The target was phosphohexomutase from Bacillaceae.

Target sequence: MYKWDVKGKAVFSFNEQYLLLSVIKGDGILVHSGEQYSLKKGTHLIIPVGLGEFEVDGDCELMVVSHP

Starting nanobody, numbered sequentially along the chain: DVQLVESGGGLVQPGGSLRLSCAASGRTFSSNNMGWFRQAPGKAREFVVAITSGGNTQDAVSLEGRFTISRDNAKNTVYLQINSLRPEDTAVYYCASSSRDGFGYLYDEDYYDYWGQGTLVTVSS

Modelled complex:
Amino acid sequence: MYKWDVKGKAVFSFNEQYLLLSVIKGDGILVHSGEQYSLKKGTHLIIPVGLGEFEVDGDCELMVVSHP
Amino acid sequence: DVQLVESGGGLVQPGGSLRLSCAASGRTFSSNNMGWFRQAPGKAREFVVAITSGGNTQDAVSLEGRFTISRDNAKNTVYLQINSLRPEDTAVYYCASSSRDGFGYLYDEDYYDYWGQGTLVTVSS
């Protein structure tokens, strides 16, 4: 289990495993293929295998679990 | 292409603090992602914390936020601030660098192409 601290933009291009993201502090947006998804405290997301590139933009902390 | 030299290790008492430095050589430091790993005697090397070229960070939750990474691109140096030191923090601490674009799993050793020789931190029991 890992904590991500995002301030500004972070672009993710790795997609060989799915990720479980939980926003524990702050807010932001997740952008994928032009679609925006709100990130706020208590938001939970599943990033499926093969999603490709996505971006997180904001000032937030995320709890991250990757499935082996 | 990149050489990394850690420094600042030593003997400290429990509850103390220590700042490690990692001096990088090479022209691309400011574009690289940097990480800290550690290896305790008899154990596998484990992820501590990482920072991207853009300043975003990842840390291992099991370390309870006691480890903070920062970087100074003007000095080609990355730092590890270790607070509330415990005997179980005794380990060789390694600096690592990756030139890969985007965020991968910065906690994964295989993501990093360049490694320092390590600096020993000993916390007295």

None of these binders was made or assayed; every structure and binding effect is a computed prediction.

## Trial 1: positions 58 and 103

The swaps were Q to E at position 58, in CDR2, and F to M at position 103, in CDR3. Q58 had packed against and hydrogen-bonded to target W4. F103 had covered target A10, V11 and F12, with backbone hydrogen bonds to V11 and S13.

Predicted binding was essentially unchanged, and the starting design remained the parent. E58 kept both interactions with W4, while M103 lay against W4 and F12 but lost the S13 bond. Methionine probably supplied enough nonpolar surface to replace the ring.

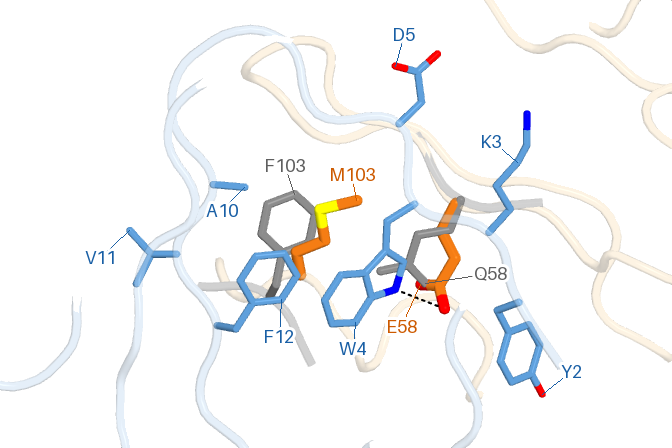
Q58E and F103M near target W4 and F12, with old side chains gray, new ones orange and target residues blue. Throughout, dashed lines are the polar contacts of just the one model drawn; some don't hold up in repeat predictions, and the text doesn't count them.

## Trial 2: positions 58 and 59

Q to F at position 58 removed the amide that bonded to target W4. It came with D to E at position 59, where aspartate had held target K3 by packing, a backbone hydrogen bond and a salt bridge.

The pair left predicted binding about level and was not kept. F58 lay against target W4 and F12, while E59 kept the backbone bond without the salt bridge. New aromatic packing may have offset the lost polar contacts.

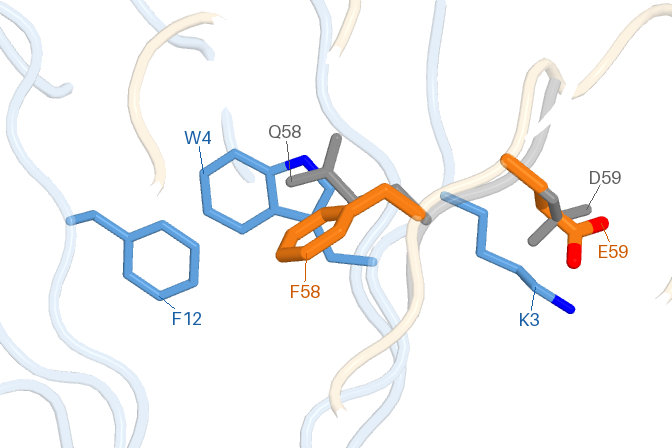
Q58F and D59E with target K3, W4 and F12.

## Trial 3: positions 59 and 107

This trial combined D to P at position 59 with Y to R at position 107, in CDR3. D59 had paired with target K3; Y107 had touched target Y2 and hydrogen-bonded to S66.

Predicted binding fell sharply, and the variant could not be placed reliably. Proline lacks a backbone NH and may have disrupted the pairing with K3, though R107 could also have contributed.

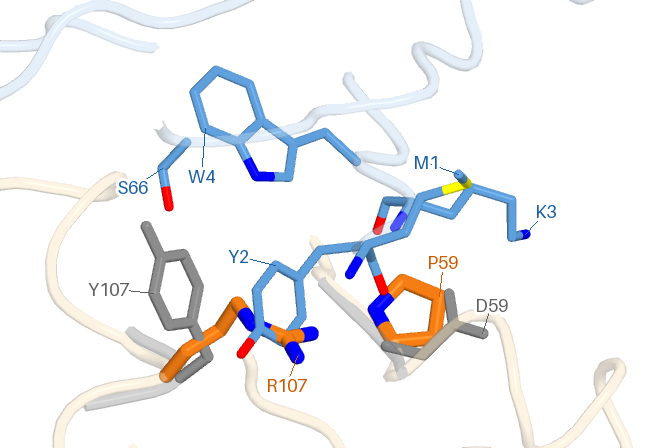
D59P and Y107R laid onto the parent's pose, near target Y2, K3 and S66.

## Trial 4: positions 102 and 103

CDR3 received G to P at position 102 and F to L at position 103. G102 had only grazed target V11 and S13, while F103 had rested on A10, V11 and F12.

Predicted binding improved, making this the new parent. P102 packed against target V11, F12, S13 and E53, and L103 kept both backbone bonds and the F12 contact. Proline plausibly filled empty space and stiffened the loop, although the swaps were not separated. The gain came despite binder D59 losing its salt bridge.

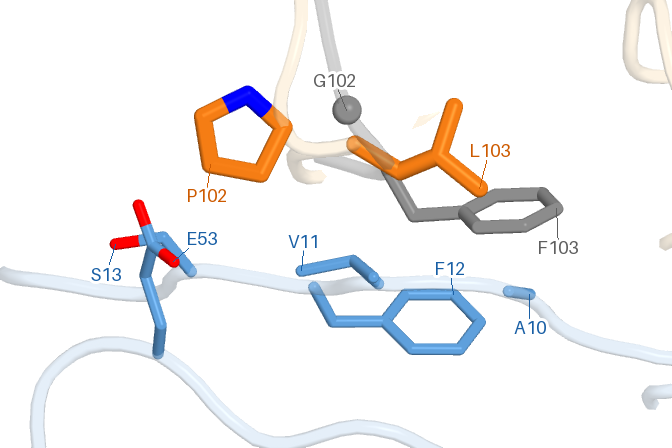
G102P and F103L against target V11, F12, S13 and E53.

## Trial 5: positions 56 and 57

The CDR2 swaps were N to S at position 56 and T to P at position 57. N56 had touched target V6 and bonded to the K7 backbone; T57 had paired backbones with target D5.

A large reduction in predicted binding followed, with no dependable pose. Proline was the likelier cause, since it fits poorly where a backbone must hydrogen-bond along a target strand.

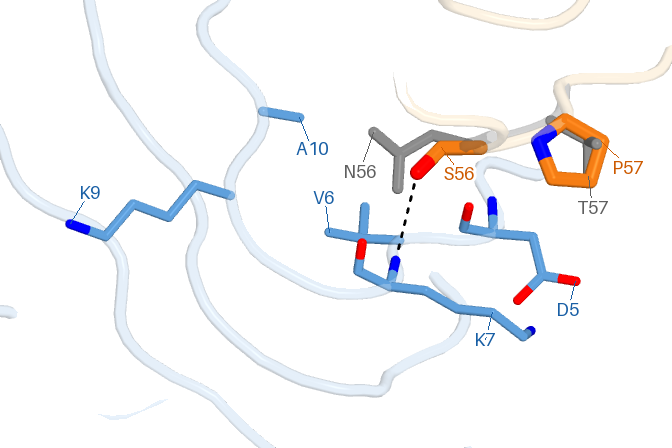
N56S and T57P beside target D5, V6 and K7.

## Trial 6: positions 102 and 103

P to G at position 102 was paired with L to I at position 103. The proline had contacted target V11, F12, S13 and E53, and the leucine had lain on F12.

Predicted binding was reduced, so the parent stood. G102 merely brushed V11, and I103 touched A10 and F12 but lost the backbone bond to S13. Removing proline's packing and rigidity probably mattered.

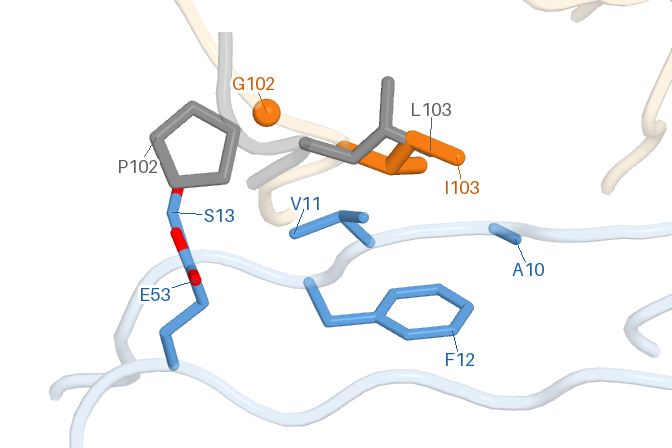
P102G and L103I near target A10, V11, F12 and S13.

## Trial 7: positions 102 and 105

Here the swaps were P to M at position 102, which sat against target V11, F12, S13 and E53, and Y to F at position 105. Y105 had packed on target F14 and Q17 and bonded to the E16 and Q17 backbone.

The variant was set aside with reduced predicted binding. M102 retained only S13 and E53, while F105 kept its packing but, lacking a hydroxyl, made neither hydrogen bond. Either loss could have been responsible.

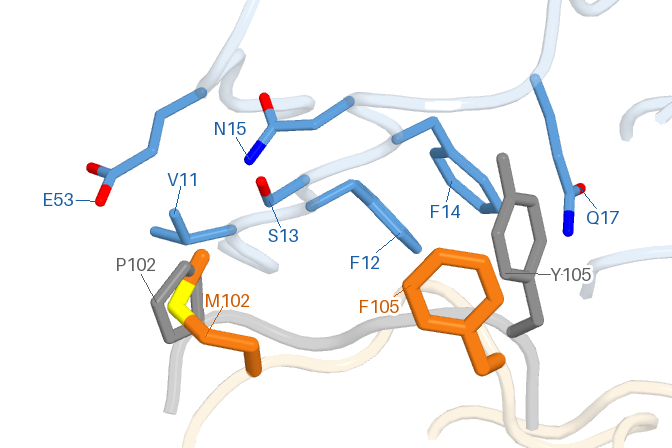
P102M and Y105F with target S13, F14, Q17 and E53.

## Trial 8: positions 56 and 58

N to S at position 56 was combined with Q to F at position 58. N56 had engaged target V6 and the K7 backbone, and Q58 had engaged W4.

Predicted binding improved greatly, and both swaps entered the parent. S56 preserved the asparagine's contacts, F58 lay against target W4 and F12, and binder A60 gained contact with target Y2. An aromatic cluster is a plausible explanation. However, F58 had brought no net gain alongside E59 in trial 2, so serine or the altered CDR3 may also have mattered.

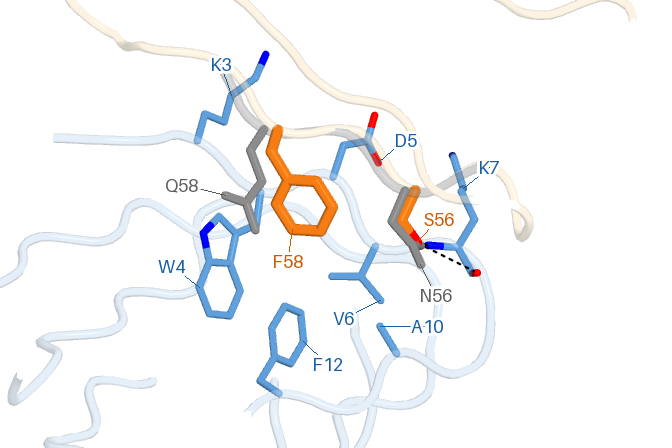
N56S and Q58F with target W4, V6, K7 and F12.

## Trial 9: positions 101 and 105

The swaps were D to N at position 101, which had no lasting target contact, and Y to R at position 105, which rested on target F14 and Q17.

This pair improved predicted binding and became the parent. N101 remained unengaged and R105 touched the same two residues, so the contacts did not explain the gain. A more positive CDR3 may have suited the target's acidic E16 and E53, though no salt bridge to either appeared.

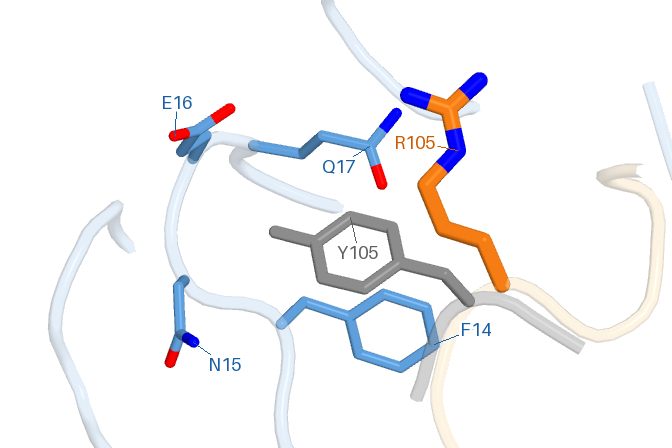
Y105R near target F14, E16 and Q17.

## Trial 10: positions 58 and 103

F to D at position 58 accompanied L to Y at position 103. F58 had covered target W4 and F12; L103 had packed on V11 and F12 and bonded to the V11 and S13 backbone.

Predicted binding was greatly reduced. D58 hydrogen-bonded to W4 but lost F12, while Y103 lay against target S13 and E53 without either backbone bond. Losing both nonpolar contacts with F12 probably undermined the interface.

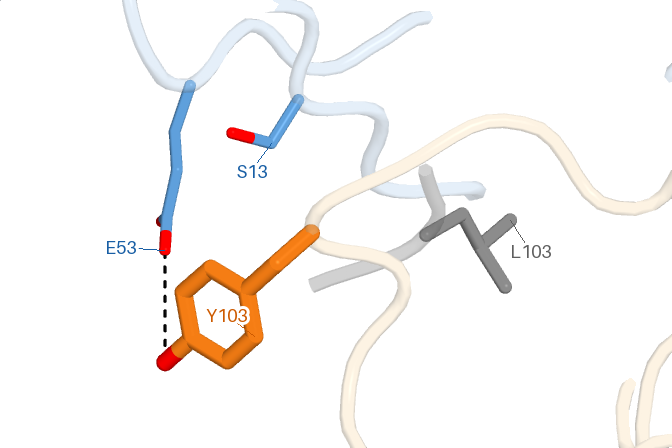
L103Y near target S13 and E53, with the parent laid onto the new pose.

## Trial 11: positions 103 and 107

This trial made L to I at position 103, on target V11 and F12, and Y to E at position 107, on target Y2.

With predicted binding about the same, the parent was retained. I103 packed on A10 and F12 with both backbone bonds intact, and E107 still touched Y2. Isoleucine apparently substituted well for leucine, and the ring at 107 seemed dispensable.

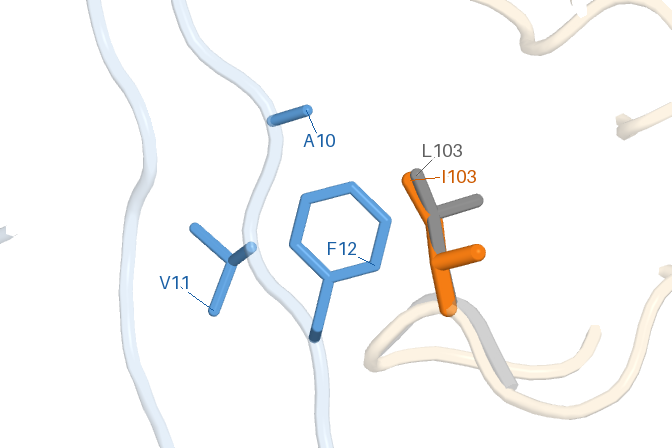
L103I against target A10, V11 and F12.

## Trial 12: positions 57 and 103

T to Y at position 57 was tried with L to I at position 103. T57 had met target D5 through its backbone alone, and L103 had covered V11 and F12.

Predicted binding declined. Y57 added packing and another hydrogen bond to D5, while I103 behaved as in trial 11. That comparison cast suspicion on tyrosine, perhaps because threonine better supports an extended backbone; the contacts themselves did not explain the decline.

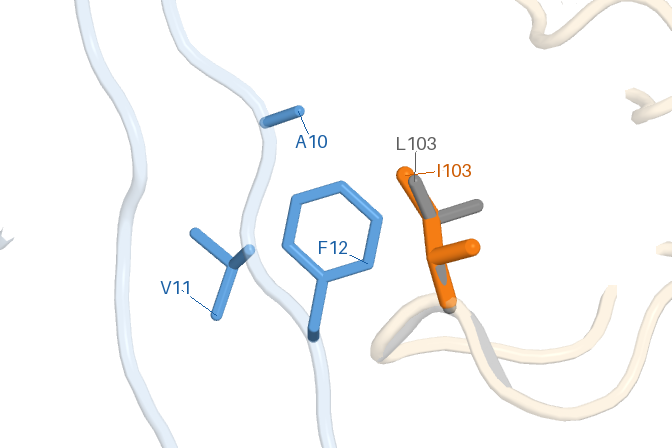
L103I with target A10, V11 and F12.

## Trial 13: positions 55 and 103

The swaps were G to D at position 55, a CDR2 residue that skimmed target K7, and L to T at position 103, whose leucine lay on V11 and F12.

The result was a steep drop in predicted binding. D55 only grazed target D5 and K7. T103 hydrogen-bonded to V11 but lost the packing and the S13 bond. Threonine was probably too small and polar, and replacing glycine may also have strained CDR2.

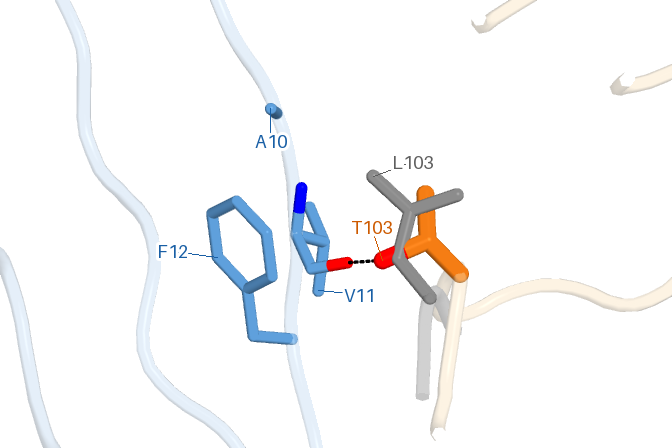
L103T beside target V11 and F12.

## Trial 14: positions 103 and 107

L to E at position 103 came with Y to I at position 107. The old side chains had touched target V11 and F12, and target Y2, respectively.

Predicted binding was much reduced. I107 kept the Y2 contact, whereas E103, like threonine, bonded to V11 while losing the packing and the S13 bond. A carboxylate likely suited this nonpolar patch poorly.

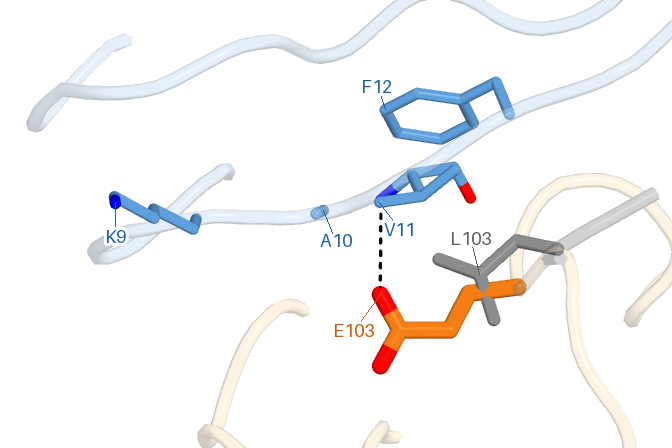
L103E near target A10, V11 and F12.

## Trial 15: positions 57 and 104

T to H at position 57 was joined by G to D at position 104. T57 had paired with the target D5 backbone, and G104 had lightly touched target S13 and F14.

The swaps reduced predicted binding and were dropped. H57 gained packing and a hydrogen bond with D5, while D104 stayed peripheral. As with tyrosine, extra D5 contacts brought no net benefit, although aspartate's charge or lesser flexibility could also have been costly.

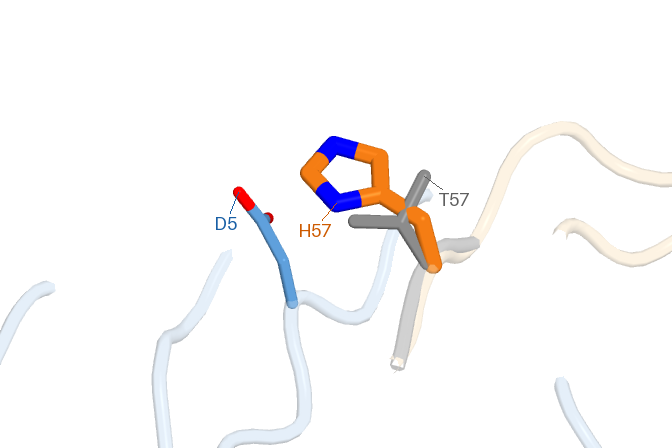
T57H beside target D5.

## Trial 16: positions 59 and 103

The swaps were D to G at position 59, which lay against target K3, and L to R at position 103, which packed on V11 and F12.

Predicted binding suffered a large reduction. G59 kept only its backbone bond to K3, and R103 only its bond to S13. Binder P102 also lost contact with target F12. Charge at 103 again seemed unsuitable, and glycine may have loosened CDR2.

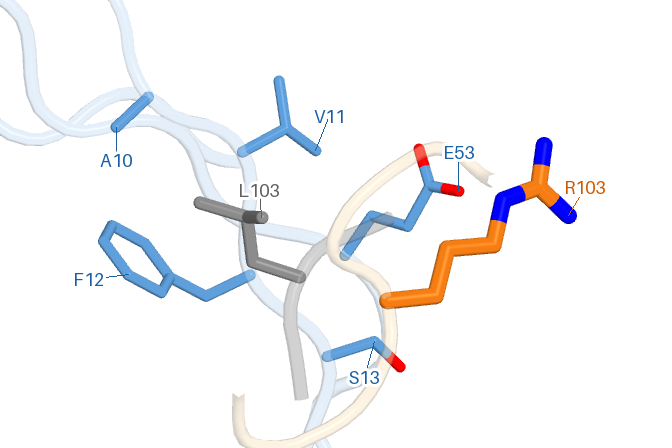
L103R near target V11, F12 and S13.

## Trial 17: positions 56 and 102

S to N at position 56 and P to G at position 102 restored two starting residues. S56 had bonded to the target K7 backbone, and P102 had touched V11, F12, S13 and E53.

Predicted binding was far weaker. N56 added contacts with target V6 and K9, but G102 disengaged, binder L103 lost both backbone bonds, and binder R105 left target F14. These losses suggested that proline had held the neighboring loop in place.

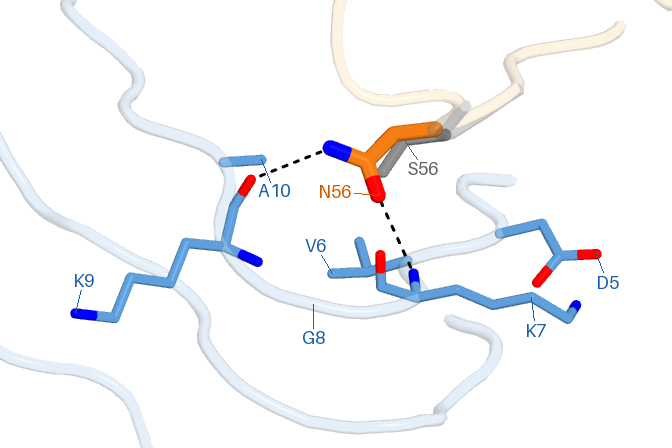
S56N with target V6, K7 and K9.

## Trial 18: positions 56 and 59

S to T at position 56 was paired with D to L at position 59. S56 had bonded to the target K7 backbone, and D59 had packed against and paired with K3.

No appreciable change in predicted binding resulted, and the parent stayed. T56 kept the K7 bond and touched target V6. L59 kept its backbone bond, while binder E64 formed a salt bridge to K3, possibly compensating for the missing aspartate.

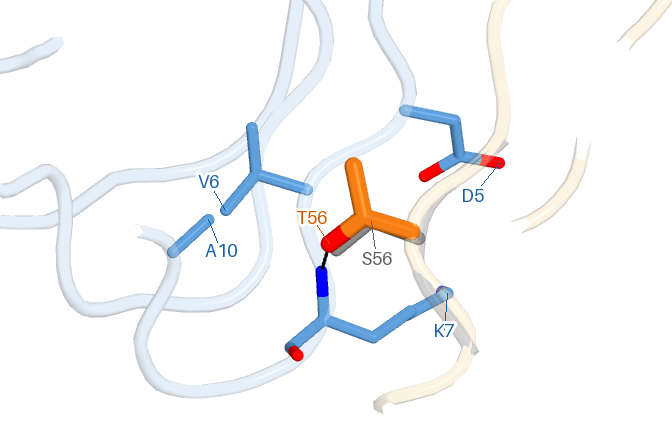
S56T near target V6 and K7.

## What the target wants

The best design came from trial 9, with predicted binding greatly improved over the start. It carried S56, F58, N101, P102, L103 and R105.

Final sequence: DVQLVESGGGLVQPGGSLRLSCAASGRTFSSNNMGWFRQAPGKAREFVVAITSGGSTFDAVSLEGRFTISRDNAKNTVYLQINSLRPEDTAVYYCASSSRNPLGRLYDEDYYDYWGQGTLVTVSS

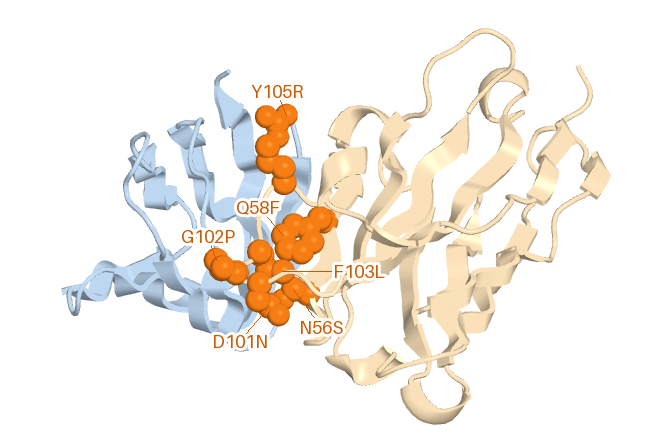
The whole final complex, with the target pale blue, the binder pale orange and side chains that differ from the start as orange spheres.

The predictions favored two stretches of backbone pairing: binder 57, 59 and 61 with target D5, K3 and M1, and binder 103 with target V11 and S13. Around these, they favored F58 against target W4 and F12, a rigid proline at 102, and a nonpolar side chain such as leucine or isoleucine at 103. Position 56 suited a small hydroxyl residue bonding to the target K7 backbone, and 57 did best as threonine. R105, resting on target F14 and Q17, was favored together with N101. Binder F47, A60, V61 and Y107 surrounded target Y2. Positions 59 and 107 each tolerated a change of charge.

Since swaps came in pairs, individual preferences remained inferences. The predictions argued against proline at 57 or 59, large rings at 57, giving up P102, and polar or charged side chains at 103. Extra hydrogen bonds did not appear to repay the loss of nonpolar packing around target F12.